The target was a Sel1 repeat-containing protein from Acinetobacter, possibly a single domain of it: MNFKKATDDAEHLYSAGVITVQTQMDYRSGIQQLETAAKAGHAKAAMFLSQLYQQGFRVERDSMKAQYWENYVYQIA

The starting binder was an antibody Fv: VH: EVKLVESGGGLVQPGGSLTLSCATSGFTFRDYEFYWVRQTPEKRLEWVAYISPGGSVKYYSDAVKGRFTISRDNAKNTLFLQMSRLKSEDTAVYYCARDPLWILDYWGQGTSVTVSS VL: DVVMTQTPLSLPVSLGDQASISCRSSQSLQFFFLSNFFHWYLQKPGQSPKLLIYKISNRASGVPDRFSGSGSGTDFTLKISRVEAEDLGVYFCSQPINHYSVTFGGGTKLEIK

Structure prediction before any mutation:
């Protein structure tokens, strides 16, 4: 089974997700966009999620989720 | 060995056009985001343009938006900067830089662009 | 707008001296964790900038341990415990502002008295 590196859709989802988390009251769709991008192989999206959970920005702080997404970055790389 | 080499700089009159190239080797080019960064005659560093690994997401600094186009050829491991309607303010050494994760970890040696009458 | 201010602009030293360079950003980032992606570059005479310290305190490959970085938030410091002739050049700090744009400090020239 081929694992495809980040697609054009993943790159757009990352950008849209960051903007949404930064600017919108309904930030949860931005989190979902970041998760989708990260699962599609977008390393910065995965690191962004890791840091959101580490610092508790718009999500409850969760060091285990932070570590999960940081490890995901290294698997992509 | 990670290597980036810029070329295509030169002397150009105001209003002219120029295309810069950045040839790369020693890594999987298609996996990385890239920047063009310029160093002005005053030695200030300024980011110019950004391109995503797939090439579909591009950003430009306000100083060059609408005049410069960043592009990449992932089959040839080469980054490009098309510059048009050049101004004296665009005079600088232009670097390409690789970005793994918000870190410009390798830079080329630069190519000089002089915009002068 | 985030402005990075380096002090001093010029730092004359004798070989073997300790040197300290500061970089301050004009405001906290909205995504405060991006402040951790703070870097130092060294541009030796006639060369391009090269990564020296990444993510505040991590030395890039081949950088000797006399270089150390520290700081958090808006205030960052680079220290050289014993300056050598090969350390001469201009030091730039850098930080992302958002997911794509990058700002650089104005530079600090390290030079021998």
């Amino acid at each position: 089974m081929n694992f495809k590196k980040a697609t054009d859709d993943a790159e757009h989802l990352y950008s849209a997700g960051v903007i949404t988390v930064q600017t919108q009251m309904d930030y949860r769709s931005g989190i979902q966009q970041l998760e989708t991008a990260a699962k599609a192989g977008h390393a910065k999206a995965a690191m962004f999620l890791s840091q959101l959970y580490q610092q508790g920005f718009r999500v409850e702080r969760d060091s285990m989720k932070a570590q999960y997404w940081e490890n995901y970055v290294y698997q992509i790389a | 060995e990670v290597k980036l080499v810029e070329s295509g700089g030169g002397l150009v009159q105001p209003g002219g056009s120029l295309t810069l190239s950045c040839a790369t080797s020693g890594f999987t080019f298609r996996d990385y985001e890239f920047y063009w960064v310029r160093q002005t005659p005053e030695k200030r560093l300024e980011w110019v343009a950004y391109i995503s690994p797939g090439g579909s997401v591009k950003y430009y600094s306000d100083a060059v938006k609408g005049r410069f186009t960043i592009s990449r050829d992932n089959a040839k491991n080469t980054l490009f900067l098309q510059m048009s309607r050049l101004k004296s303010e665009d005079t600088a050494v232009y670097y390409c830089a690789r970005d793994p994760l918000w870190i410009l970890d390798y830079w080329g040696q630069g190519t000089s662009v002089t915009v002068s009458s | 707008d985030v402005v990075m201010t380096q002090t001093p602009l010029s730092l004359p030293v004798s070989l073997g001296d300790q040197a300290s360079i500061s970089c301050r950003s004009s405001q906290s980032l909205q995504f405060f964790f991006l402040s951790n992606f703070f870097h130092w570059y060294l541009q030796k005479p006639g060369q391009s900038p090269k990564l020296l310290i990444y993510k505040i305190s991590n030395r890039a490959s081949g950088v000797p341990d006399r270089f150390s970085g520290s700081g958090s938030g808006t205030d960052f410091t680079l220290k050289i415990s014993r300056v050598e002739a090969e350390d001469l050049g201009v030091y730039f700090c850098s930080q992302p502002i958002n997911h794509y744009s990058v700002t650089f400090g104005g530079g600090t020239k390290l030079e021998i008295k």

Numbering is sequential along each chain. Binder residues are labelled VH or VL, and unlabelled residues belong to the target. All structures and outcomes here were computed, and none was measured.

The site was mostly helical. At a polar patch formed by Asp8, Glu11, His12 and Ser15, CDR-H2 made hydrogen bonds. Lys44 formed salt bridges with VH Glu33 and VH Asp99, while VH Leu101 and VH Trp102 covered the nearby surface of Ala43, Met47 and Phe48. CDR-L1 lay across Gln22, Phe48, Gln51, Gln55 and Phe57, and VL His99 of CDR-L3 sat among Tyr14, Ser15, Val18 and Ile19.

In round 1, VH p.Ser52Arg was predicted to make the starting design bind far worse. The serine had rested against Glu11 and hydrogen-bonded to it. Arginine might seem a natural partner for glutamate, but no reliable pose emerged, perhaps because so long a side chain could not fit this close to the target.

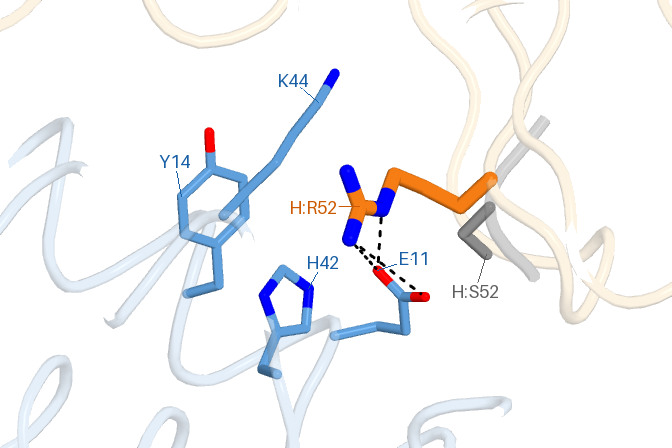
VH p.Ser52Arg near Glu11, Tyr14, His42 and Lys44, with the old side chain in gray, the new one in orange and target residues in blue. Throughout, dashed lines are the polar contacts of just the one model drawn; a bond that most other predictions lack is treated as absent in the text.

In round 2, VH p.Ser56Arg/p.Trp102Pro produced a large loss in predicted binding. VH Ser56 had hydrogen-bonded to Asp8 and Glu11, and VH Trp102 had covered Lys44, Met47 and Phe48. The variant could not be placed with confidence. Crowding the acidic patch or removing a broad aromatic surface could each have been responsible.

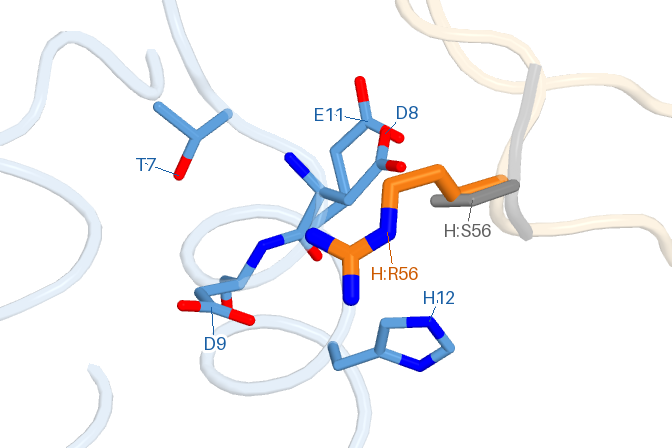
VH p.Ser56Arg, overlaid on the earlier design's pose, beside Asp8, Glu11 and His12.

In round 3, VH p.Ser52Gly/VL p.Phe37Gly was predicted to leave binding about unchanged. Glycine at VH 52 only grazed Glu11, and VH Ser56 also lost its bond to that residue. At VL 37, a marginal contact with Met47 disappeared. Together with round 1, this suggested that small size mattered more at VH 52 than the hydroxyl did.

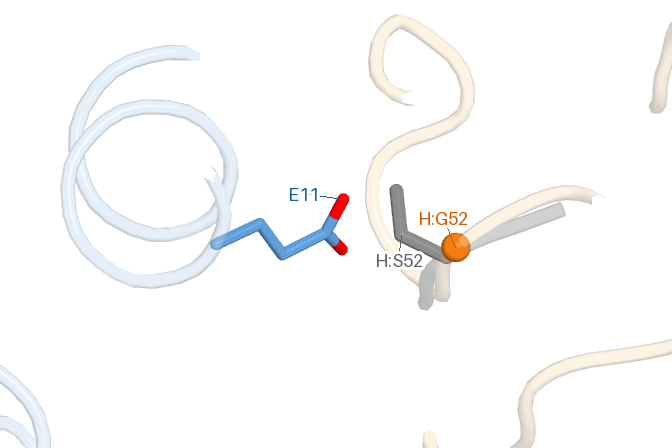
VH p.Ser52Gly beside Glu11.

Round 4 introduced VL p.His99Tyr, and what followed was a decline in predicted binding. The histidine had nestled against Tyr14, Val18 and Ile19 while hydrogen-bonding to Ser15. Tyrosine gave no trustworthy pose. Its longer ring may have been unable to combine that packing with that bond.

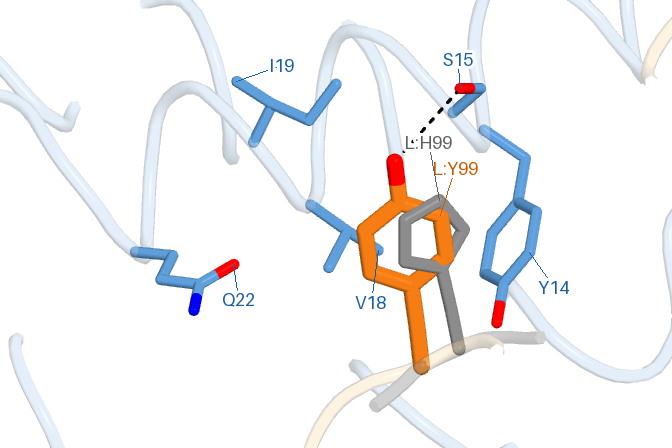
VL p.His99Tyr among Tyr14, Ser15, Val18 and Ile19.

Given VL p.Phe32Trp in round 5, the binder was expected to bind much as before. Phenylalanine had only brushed Gln55, and tryptophan brushed both Gln22 and Gln55, while VH Ser56 stopped packing against Asp8. At the rim of the interface, a larger ring apparently found little to bury.

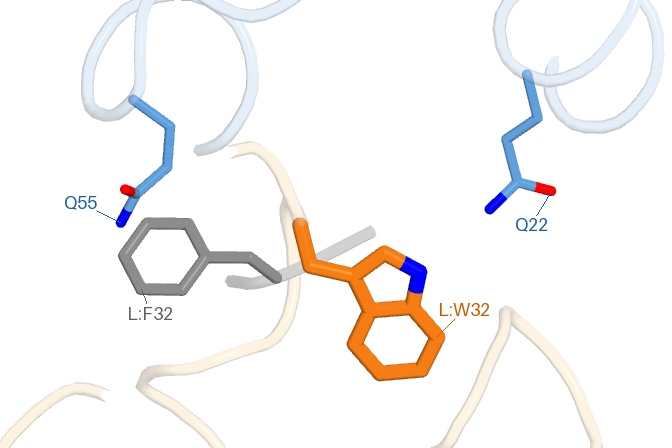
VL p.Phe32Trp near Gln22 and Gln55.

In round 6, VL p.Phe33Tyr produced no net change in modelled binding. Tyrosine kept the packing against Phe48 and Gln51 and added a hydrogen bond to Gln22. It gave up its contacts with Gln55, although the backbone of VL Phe32 picked up a bond there. The gains and losses seemed to cancel.

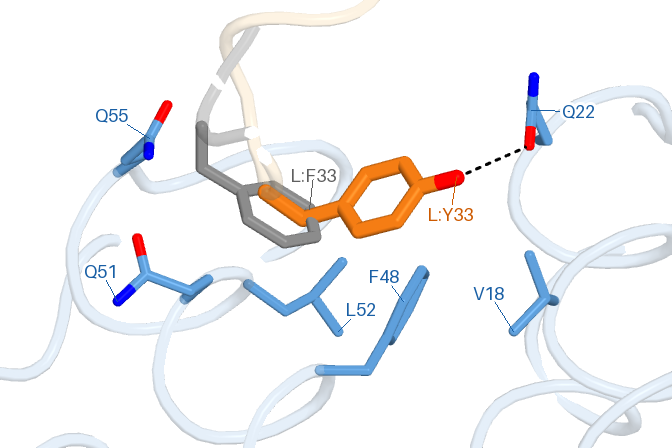
VL p.Phe33Tyr among Gln22, Phe48, Gln51 and Gln55.

In round 7, VH p.Val57Leu was predicted to leave the binder about as good as it had been. Leucine lay against Glu11 and His12 just as valine had, and extra hydrocarbon presumably offered these polar neighbours little. Elsewhere, VH Ser56 lost its bond to Asp8 and VH Leu101 its contact with Met47.

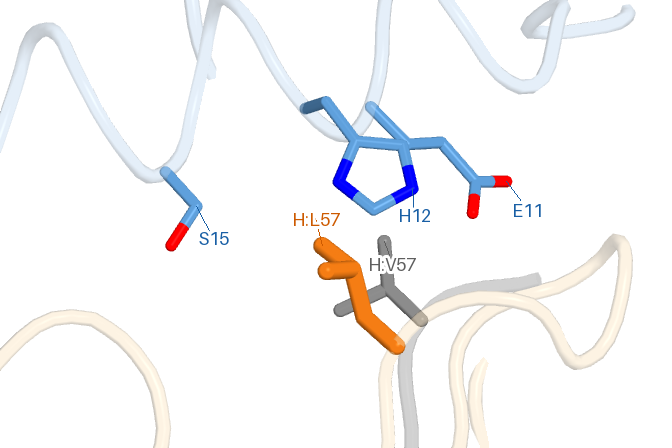
VH p.Val57Leu beside Glu11, His12 and Ser15.

Round 8 brought VH p.Asp31Glu/p.Val57Asn, and with it a drop in predicted binding. VH 31, previously without a lasting contact, now just reached Asn2 and Lys4. Asparagine at VH 57 traded valine's packing for a hydrogen bond to the Glu11 backbone, and the two contacts lost in round 7 were lost again. The trade may have been a poor one, but neither swap was tested alone.

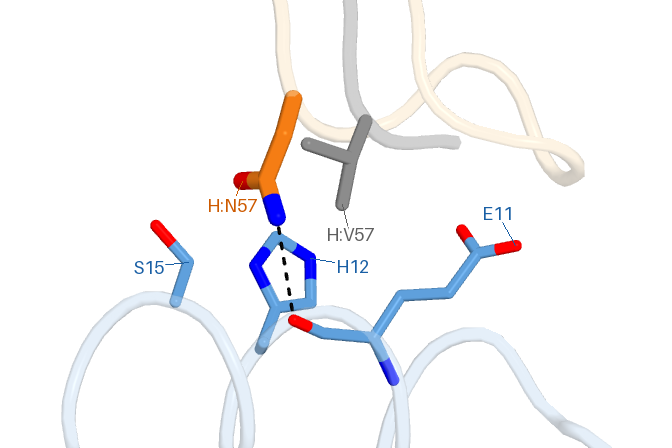
VH p.Val57Asn beside Glu11, His12 and Ser15.

With VH p.Ser56Asp/VL p.His99Lys in round 9, the binder was expected to bind far worse. No dependable pose was found, so the reasons are conjecture. Aspartate would put a negative charge where serine had bonded to the acidic Asp8 and Glu11. Lysine would replace a compact ring with a flexible, charged chain beside the hydrophobic Val18 and Ile19.

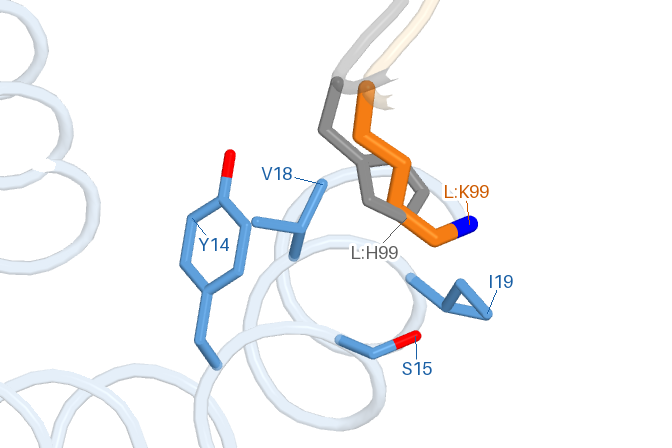
VL p.His99Lys among Tyr14, Ser15, Val18 and Ile19.

In round 10, VH p.Asp31Phe produced essentially no change in computed binding. Neither side chain held a contact with the target, which probably explains why such different chemistry was tolerated, though VH Ser56 no longer packed against Asp8. The starting design remained the best design so far.

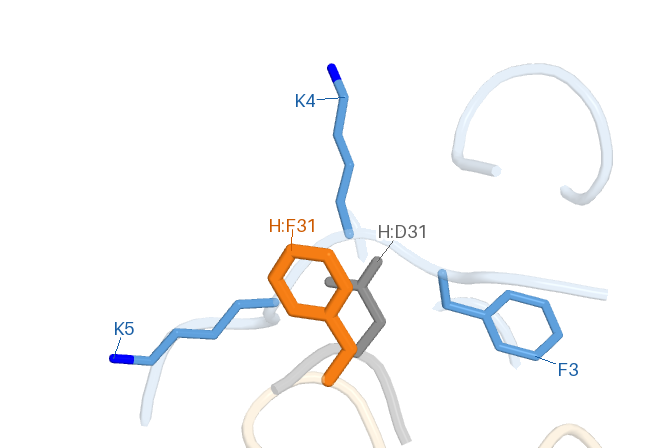
VH p.Asp31Phe near Phe3, Lys4 and Lys5.

In round 11, VH p.Gly54Ser was predicted to make a better binder. Glycine had offered only a backbone hydrogen bond to Glu11. Serine kept it and added side-chain bonds to Asp8 and Glu11. A small hydroxyl is a good donor to carboxylates, and these bonds apparently outweighed the packing lost between VH Ser56 and Asp8 and between VH Leu101 and Met47. This variant became the best design so far.

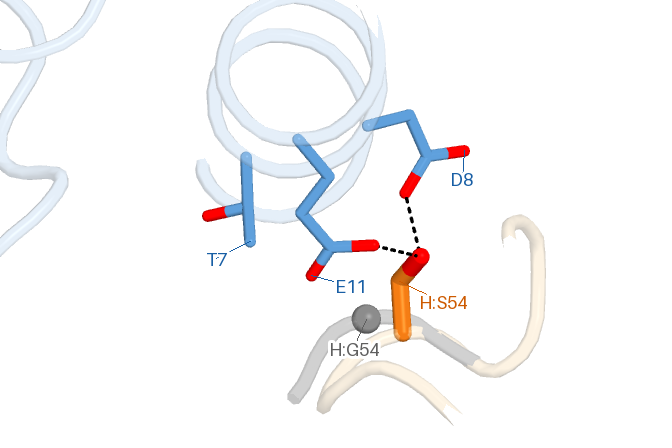
VH p.Gly54Ser beside Thr7, Asp8 and Glu11.

Round 12 introduced VH p.Ser54Thr/p.Val57Gln into that design, and the result was an improvement in predicted binding. Threonine preserved serine's hydrogen bonds and, with its extra methyl group, also packed against Thr7 and Glu11. Glutamine still lay against Glu11, as valine had, and formed bonds to His12 and Ser15. Being longer than asparagine, it may have been able to pack and bond at once. VH Pro53 drew away from Glu11, and VH Ser56 lost a bond it had been making to His12. Both swaps were carried forward, their separate contributions unknown.

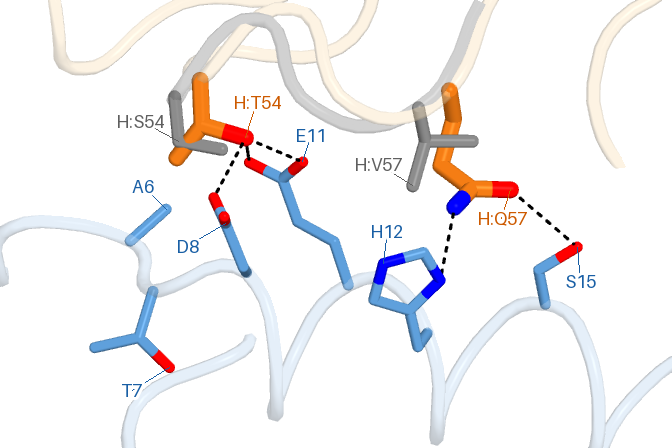
VH p.Ser54Thr/p.Val57Gln beside Thr7, Asp8, Glu11, His12 and Ser15.

Given VH p.Leu101Met/VL p.Phe33Gln in round 13, the best design so far was expected to bind better. Methionine kept leucine's contacts with Ala43 and Lys44 and restored the one with Met47, plausibly through its longer, more flexible chain. Glutamine at VL 33 stayed against Phe48 and Phe57 and lost Leu52. In place of packing against Gln22 and Gln55, it hydrogen-bonded to the first and, through its own backbone, to the second. VH Trp102 also gained a bond to Tyr14, and VL Leu34 settled against Phe48. The pair was kept, and the credit could not be divided between them.

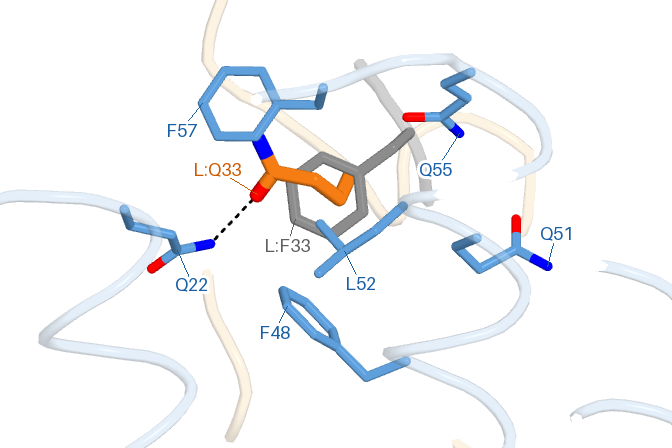
VL p.Phe33Gln among Gln22, Phe48, Gln55 and Phe57.

In round 14, VH p.Pro53Leu/VL p.Leu34Ile produced no net shift in predicted binding. Proline had only skimmed Ala6 and Glu11, whereas leucine, which has a backbone NH, made a backbone hydrogen bond to Glu11. Isoleucine at VL 34 kept Phe48 and added Gln51. The contacts do not explain why these additions brought no benefit, and neither swap was kept.

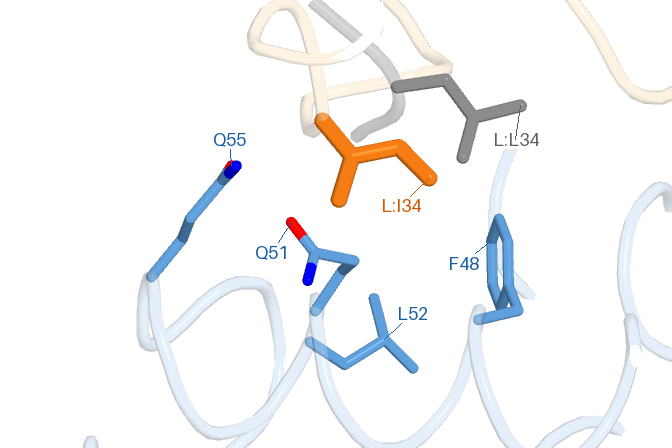
VL p.Leu34Ile near Phe48 and Gln51.

In round 15, VL p.Phe37Tyr was predicted to leave binding about level with the best design so far. Phenylalanine had by then come to rest against Met47 and Gln51. Tyrosine kept only Gln51, while the backbone of VL Gln33 gained a bond to that residue. The exchange appeared even, and phenylalanine stayed.

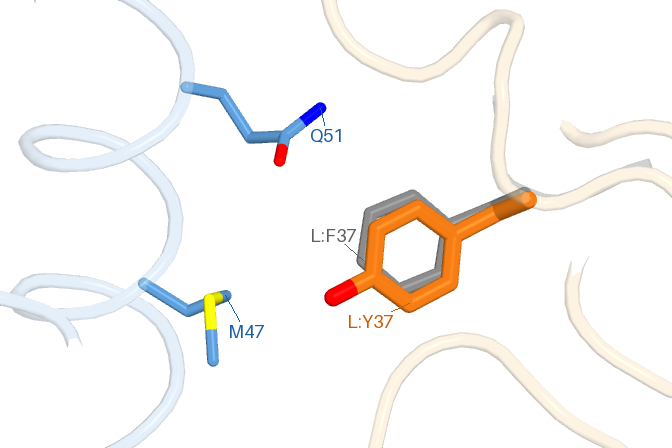
VL p.Phe37Tyr beside Met47 and Gln51.

The best design overall came from round 13 and carried VH p.Gly54Thr/p.Val57Gln/p.Leu101Met and VL p.Phe33Gln. It had a confidently modelled interface and was predicted to bind far better than the start: VH: EVKLVESGGGLVQPGGSLTLSCATSGFTFRDYEFYWVRQTPEKRLEWVAYISPTGSQKYYSDAVKGRFTISRDNAKNTLFLQMSRLKSEDTAVYYCARDPMWILDYWGQGTSVTVSS VL: DVVMTQTPLSLPVSLGDQASISCRSSQSLQFFQLSNFFHWYLQKPGQSPKLLIYKISNRASGVPDRFSGSGSGTDFTLKISRVEAEDLGVYFCSQPINHYSVTFGGGTKLEIK

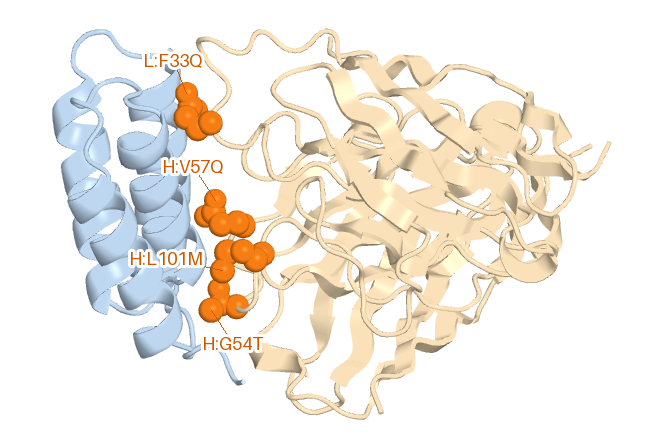
The whole final complex, with the target in pale blue, the binder in pale orange and the side chains that differ from the start as orange spheres.

For this target, the predictions favored small, neutral hydrogen-bond donors facing Asp8 and Glu11: serine or threonine at VH 54, flanked by serines at VH 52 and VH 56. The best design extended this network with glutamine at VH 57 toward His12 and tyrosine at VH 59 toward Ser15. It held Lys44 with the acidic VH Glu33 and VH Asp99, which were never varied, and covered Met47 and Phe48 with the hydrophobic VH Met101, VH Trp102, VL Leu34 and VL Phe37. Glutamine at VL 33 suited the mixed surface around Gln22, and histidine at VL 99 was preferred for bonding to Ser15 while packing against Val18 and Ile19.

The predictions argued against arginine at VH 52 and tyrosine at VL 99. Less firmly, since the evidence came from paired swaps, they disfavored a charge at VH 56, asparagine at VH 57, lysine at VL 99 and proline at VH 102. Larger aromatic side chains at the peripheral VH 31 and VL 32 offered no predicted benefit.